# Side-chain replacements in a minibinder against ribonuclease H

The target is a bacterial ribonuclease H: MITMYTDGACSGNPGPGGWGALIIDGDKERRLKGGEPATTNNRMELMAAIRALSDVPPGTAVTLVTDSQYVKNGLTSWIHGWKRNGWKTASRQPVKNKDLWIELDEACAARAVSWKWVKGHAGDPGNEEADALARAGLEEARG

The starting binder is: SMSEEEELEELKKILDEVKELLMKFLDTADEGVYRELIRVAKIFERELRRLRRKYDSEILRRYARLIENIKESIKLFIEKRRRRAQ

Here is the predicted structure of the unmutated complex.
């Protein structure tokens, strides 16, 4: 069983941003991070989950831990309608971040993912480490 | 005189608006969107309470849990943004 902690960070909306993932596989730990110079917090939270899932082979069983209400509501509520209606909002506009939502959905479909929704900044060490990685990625993108 | 099915359909329309506003709020953090979200959510809760007094329905129980989850999502989103700003 692999446990993944993911988080995103962004200075501004839009602005420089970063994503981070802590991947725990038994006694082994892997840390991933990255950044983009002009992005949003929501894009970075999606990217963190995508990059973490992509770091393991298809078929892998994972528990993915995030504090993102955007990711939670997307996966548990919004995505069902989006897939039926061609990825449009109620006003017939393309869903924001459609590119990353599709990528996340495909990454999730390729693995056995159990989601764990946690309260952000409430003392969960894995969540705090993912936040630190995201902030490090943000600083790298800042220059 | 509206049937249970018709009243549930009207309630679902309000819920769909709450969901759309939640999506916009989580995407933008806009104060105007927040105020509208809260306003429509209160309308939904009022209608939900009214219908729950009339009907013993699994759908209404599910909606009660859903609106509480939505309210919690709003709270947690604001709290995280506040902590990040510090």
């Amino acid at each position: 069983m692999i446990t993944m902690y993911t988080d995103g960070a962004c200075s501004g909306n839009p602005g420089p941003g970063g994503w981070g993932a802590l991947i725990i596989d038994g006694d082994k730990e892997r840390r991933l991070k990255g950044g983009e110079p002009a992005t949003t917090n929501n894009r970075m939270e999606l990217m963190a989950a995508i990059r973490a899932l992509s770091d393991v082979p298809p078929g892998t069983a994972v528990t993915l831990v995030t504090d993102s209400q955007y990711v939670k509501n997307g996966l548990t509520s919004w995505i069902h309608g989006w897939k039926r209606n061609g990825w449009k909002t109620a006003s017939r506009q393309p869903v924001k971040n459609k590119d990353l939502w599709i990528e996340l959905d495909e990454a999730c479909a390729a693995r056995a993912v159990s989601w764990k929704w946690v309260k952000g900044h409430a003392g969960d060490p894995g969540n705090e480490e993912a936040d630190a990685l995201a902030r490090a990625g943000l600083e790298e993108a800042r220059g | 005189s509206m049937s249970e099915e018709e009243e549930l359909e009207e309630l679902k329309k309000i819920l769909d608006e709450v969901k759309e506003l939640l999506m916009k709020f989580l995407d933008t953090a806009d104060e105007g969107v927040y105020r509208e979200l809260i306003r429509v959510a209160k309308i939904f809760e009022r209608e939900l309470r009214r219908l729950r007094r009339k009907y013993d329905s699994e759908i209404l129980r599910r909606y009660a849990r859903l609106i509480e989850n939505i309210k919690e999502s709003i709270k947690l989103f604001i709290e995280k943004r506040r902590r990040r700003a510090q």

Every structure and outcome here is predicted by a model, and none is measured.

## K19N+S73F

Binder K19, in helix 1, grazes target S77 and W78, while S73, in helix 3, hydrogen-bonds to target Q69 and N73. What happens when both are replaced?

Predicted binding is greatly reduced, and the model cannot place the mutant reliably. Phenylalanine may be too bulky for serine's polar niche, though the two replacements cannot be separated here.

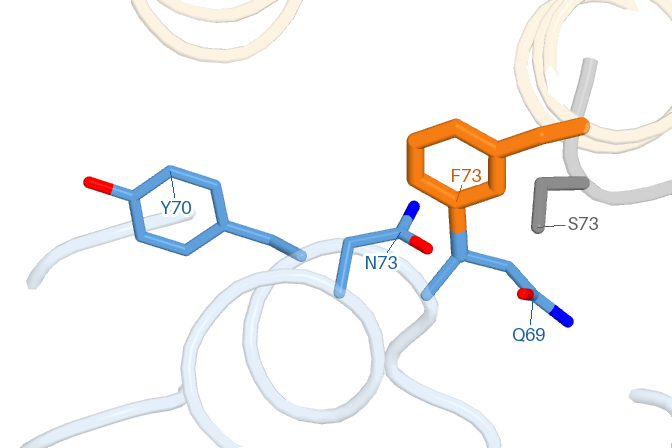
S73F, with the old side chain gray, the new one orange, and target Q69, Y70 and N73 blue. Only one of the repeated predictions is pictured each time, with dashes for its possible hydrogen bonds; the text counts only contacts that most of the models share.

## S73N+R83T

In helix 3, binder S73 bonds to target Q69 and N73, and binder R83 to the backbone of target G120 and H121. Can other polar residues serve?

By the model, this mutant is far less likely to bind. No dependable complex emerges. Asparagine may misalign serine's hydrogen bonds, or threonine may be too short to reach the target's H121 loop.

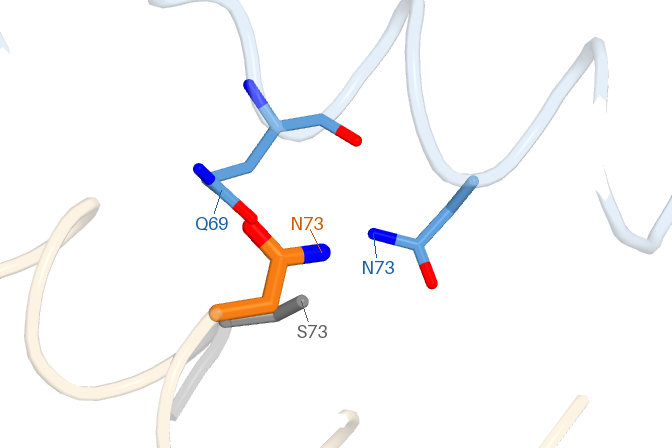
S73N, laid onto the earlier design's pose, with target Q69 and N73.

## D27Q

Binder D27, in helix 1, forms a salt bridge with target K96. How does a neutral amide compare?

It sharply reduces predicted binding and leaves the binder's placement uncertain. Glutamine is both uncharged and longer, and either difference could matter. The starting design remains the reference.

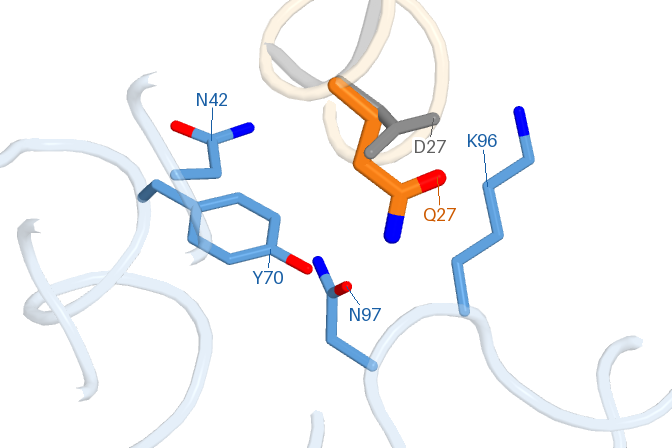
D27Q, laid onto the earlier design's pose, with target N42, Y70, K96 and N97.

## L26F

Binder L26, in helix 1, lies against target Q69, Y70, N73 and W78, with a backbone hydrogen bond to N42. What does an aromatic ring do here?

Predicted binding is improved, and this mutant becomes the reference. F26 meets target Q69 and Y70, and its backbone bond moves to N41. Binder D16 and K19 settle against target A90 and W78 respectively, while binder D27 loses its salt bridge. The gain may reflect this reseating as much as the ring itself.

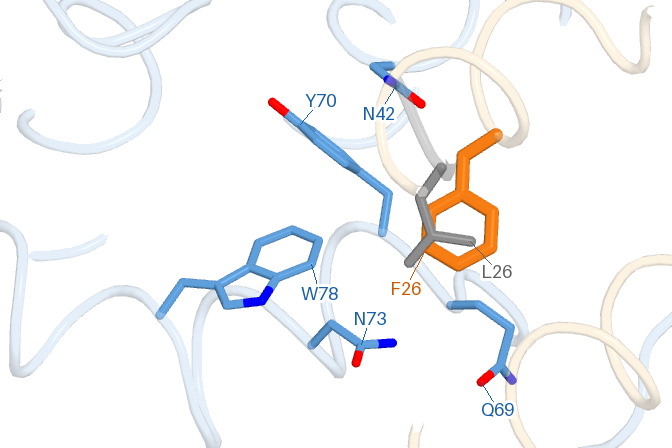
L26F among target N42, Q69, Y70, N73 and W78.

## D27H

Binder D27 now hydrogen-bonds to target T40, N42 and the backbone of N41. Can histidine take its place?

The model finds the mutant much less likely to bind and gives it no reliable orientation. Together with D27Q, this suggests that a short carboxylate suits these polar surroundings, even without a salt bridge.

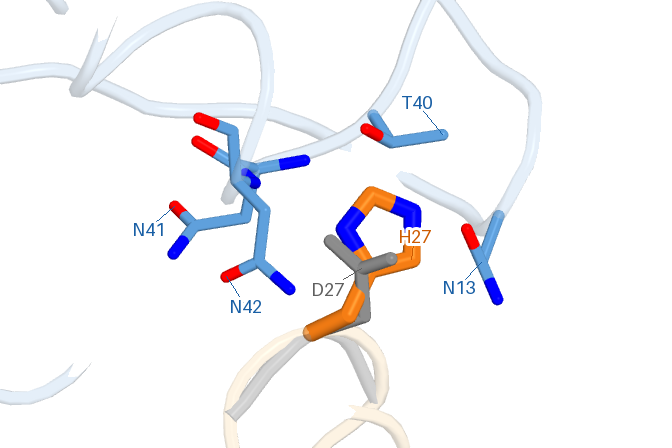
D27H, laid onto the earlier design's pose, with target N13, T40, N41 and N42.

## F26Q+R84K

Binder F26 rests on target Q69 and Y70, and R84, in helix 3, forms salt bridges with target D7 and D131. What follows from making one polar while keeping the other's charge?

Predicted binding is greatly reduced. The binder docks differently, with Q26 at target A61 and K84 lacking a lasting partner. Losing the ring, arginine's broad hydrogen-bonding tip, or both probably undermines the original arrangement.

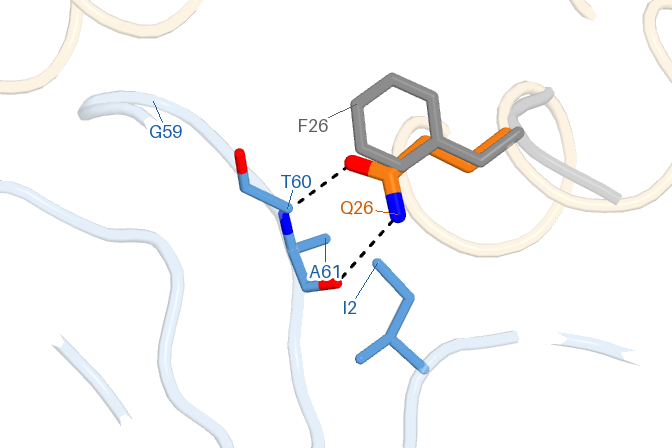
F26Q, with the old binder laid onto the new pose, near target I2, G59, T60 and A61.

## F77K

Binder F77, in helix 3, only brushes target Q69. Does a lysine here make a difference?

It makes the design far less likely to bind, by the model. K77 has no persistent target contact, yet helix 1 shifts its contacts, with binder E20 rather than D16 against target A90. The phenylalanine may help hold the binder's helices in position.

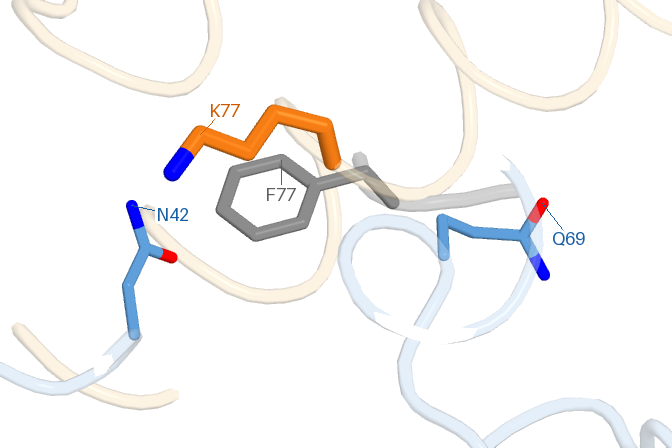
F77K beside target N42 and Q69.

## K19N+R83Y

Binder K19 lies against target W78, while binder R83 bonds to the backbone of target G120 and touches H121 and A122. How do asparagine and tyrosine fare?

The pair improves predicted binding and is carried forward. N19 adds a hydrogen bond to target W78, Y83 leans on target H121, and binder E79 gains a salt bridge with target K119. Either replacement could be responsible. Since K19N is tolerated here, S73F looks the likelier cause of the earlier loss.

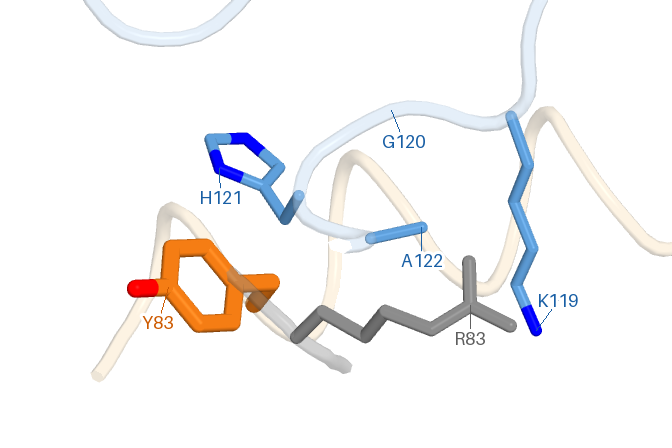
R83Y with target K119, G120, H121 and A122.

## L66Q

Binder L66, in helix 3, makes only glancing contact with target S77. What comes of making it polar?

The mutant is more likely to bind, by the model, and becomes the reference. Q66 has no stable target contact, so the contacts do not explain the gain.

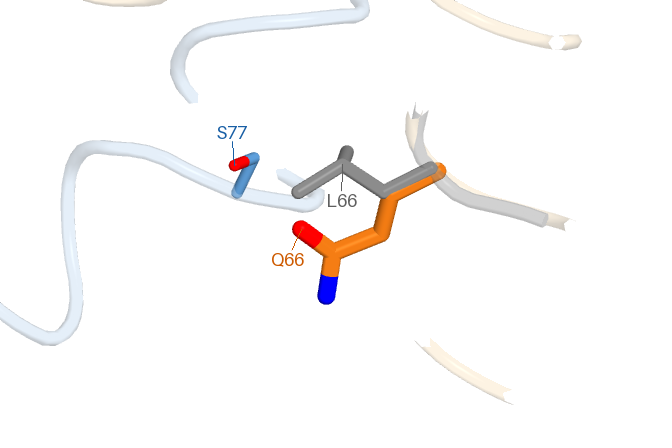
L66Q near target S77.

## F26D

In the reference, binder F26 covers target Q69, Y70, N73 and W78. How does this patch receive an aspartate?

Predicted binding is sharply reduced. D26 hydrogen-bonds to target N42 but keeps only Y70 from the patch. A short, charged group is probably costly to strip of water beside aromatic rings, and covers them poorly.

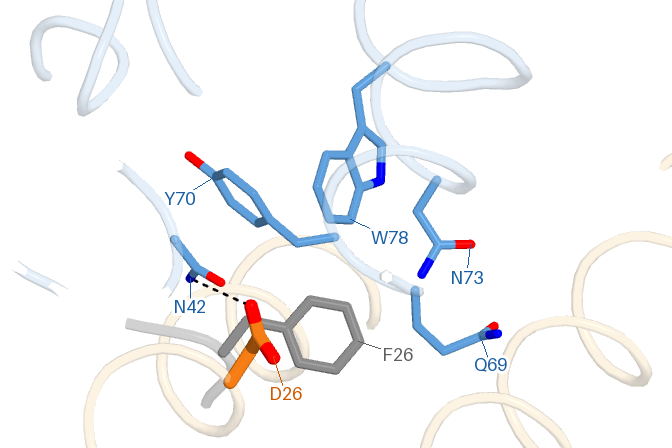
F26D with target N42, Q69, Y70, N73 and W78.

## E20S+R84S

Binder E20, in helix 1, hydrogen-bonds to the target's T89–S91 loop. Binder R84 pairs with target D7 and D131 and also contacts G8, A9 and N41. What if both become serine?

Predicted binding is reduced. S20 loses its hold on the loop, and S84 merely skims target H121 and R135. Serine seems too short at both sites, though each replacement's share of the loss is unknown.

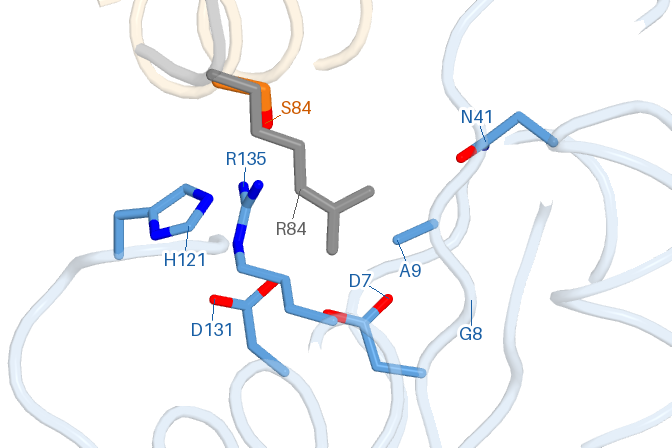
R84S with target D7, G8, A9, N41, H121, D131 and R135.

## F77R+R84H

Binder F77 grazes target Q69, while binder R84 bridges target D7 and D131 close to the like-charged R135. What is the effect of arginine at 77 and histidine at 84?

By the model, binding becomes less likely. R77 just reaches target N41, and H84 hydrogen-bonds to target H121 and R135. Those bonds may not repay the lost salt bridges, but removing F77 could also contribute, and binder E20 loses bonds to its target loop.

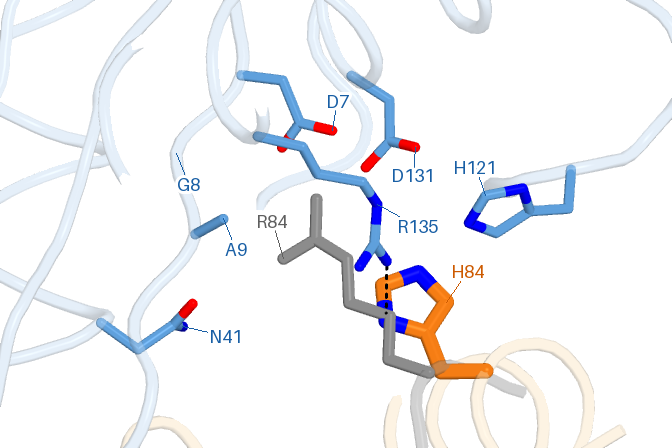
R84H with target D7, G8, A9, N41, H121, D131 and R135.

## F26S+K80N

Binder F26 covers the patch around target Y70 and W78, and K80, in helix 3, forms salt bridges with target D7, E45 and D67. Do smaller, neutral side chains suit these sites?

Predicted binding is greatly reduced. S26 retains only the backbone bond to target N42, and N80 lightly touches target D67, G120 and H121. Lost nonpolar contact and lost charge pairing are both plausible causes.

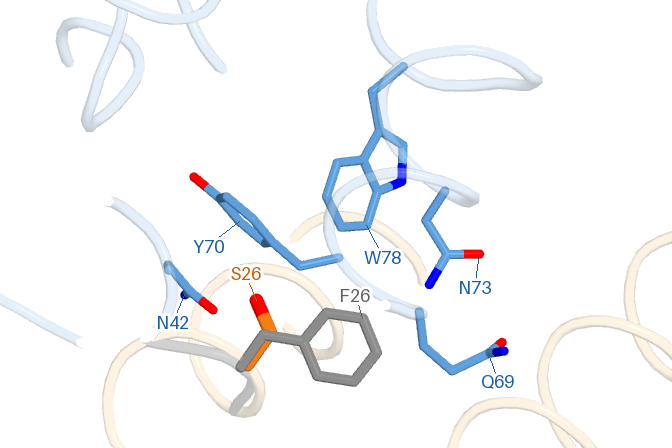
F26S with target N42, Q69, Y70, N73 and W78.

## F26Y+T28I

Binder F26 sits against target Q69, Y70, N73 and W78, and nearby binder T28 brushes target N13. What do a ring hydroxyl and a more hydrophobic neighbor bring?

Together they reduce predicted binding. Y26 keeps the ring's contacts and adds a hydrogen bond to target N73, while I28 still only brushes N13. The contacts leave the loss unexplained, although partly burying the hydroxyl may carry a cost.

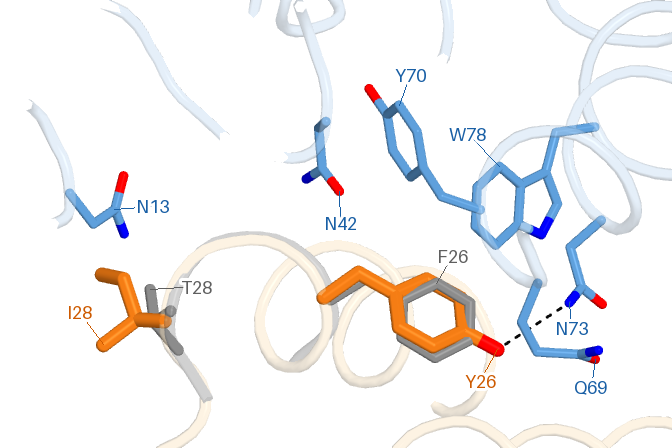
F26Y+T28I with target N13, N42, Q69, Y70, N73 and W78.

## L76D

Binder L76, in helix 3, rests against target Q69 and K119. How does an acid fare beside that lysine?

The model rates this mutant less likely to bind. D76 keeps target Q69 but loses K119 instead of pairing with it. Leucine probably suits the lysine's hydrocarbon stem, and the nearby acidic cluster may disfavor another negative charge.

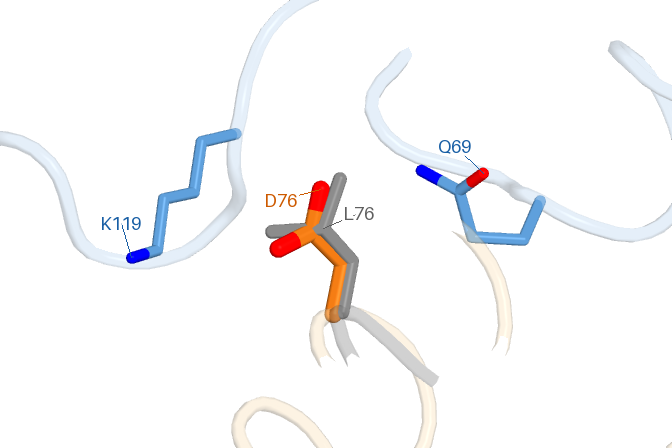
L76D with target Q69 and K119.

## E20D+F26L

Binder E20 bonds to the target's T89–S91 loop, and binder F26 touches target Q69, Y70, N73 and W78. What happens when the acid is shortened and leucine returns?

Predicted binding is essentially unchanged, and the reference stays. D20 still bonds to target A90 and S91, while L26 keeps target Q69 and Y70. Phenylalanine's earlier advantage may depend on the surrounding sequence, or E20D may offset its removal.

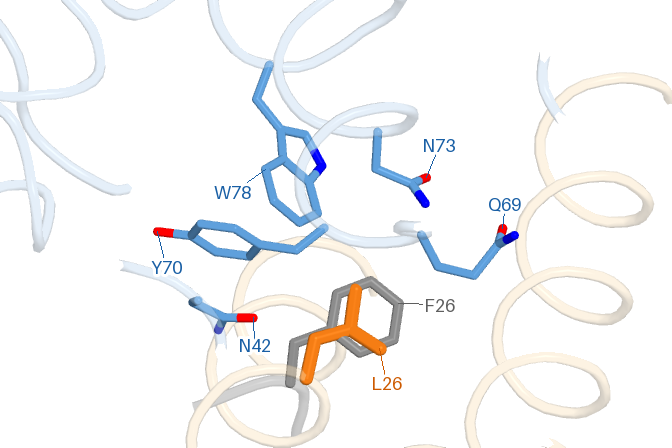
F26L with target N42, Q69, Y70, N73 and W78.

## What the target asks of a binder

The best design carries K19N+L26F+L66Q+R83Y. Its complex is modelled with confidence, and its predicted binding is greatly improved over the start.

Its sequence is: SMSEEEELEELKKILDEVNELLMKFFDTADEGVYRELIRVAKIFERELRRLRRKYDSEILRRYARQIENIKESIKLFIEKRRYRAQ

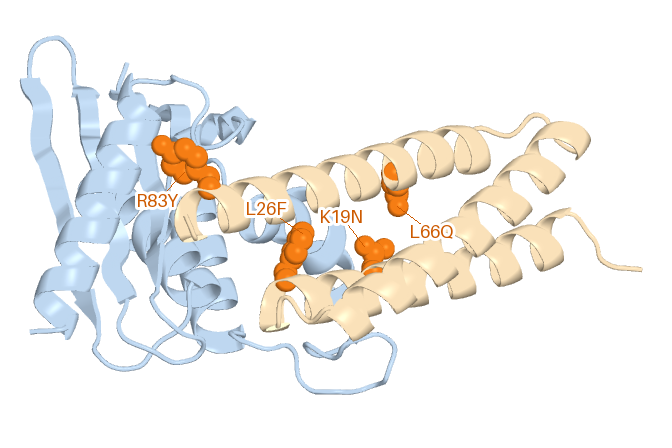
The whole final complex, with the target pale blue, the binder pale orange and the side chains that differ from the start as orange spheres.

On binder helix 1, the predictions favor a hydrophobic residue at 26, phenylalanine or possibly leucine, against the target's Y70 patch, with binder L22 and M23 covering target W78. They prefer aspartate at 27 to glutamine or histidine. An acid at 20 suits the target's T89–S91 loop.

On helix 3, they favor K80 and R84 facing the target's acidic D7, E45, D67 and D131, a small serine at 73 beside target Q69 and N73, and leucine at 76. The evidence for 20, 73, 80 and 84 comes only from paired replacements. Likewise, binder N19 against target W78 and Y83 against target H121 are favored as a pair. Glutamine at 66 and phenylalanine at 77 matter despite scant target contact.

The predictions disfavor small or polar side chains at 26, an acid at 76, a positive charge at 77, and replacements that give up the salt bridges to the target's acidic cluster.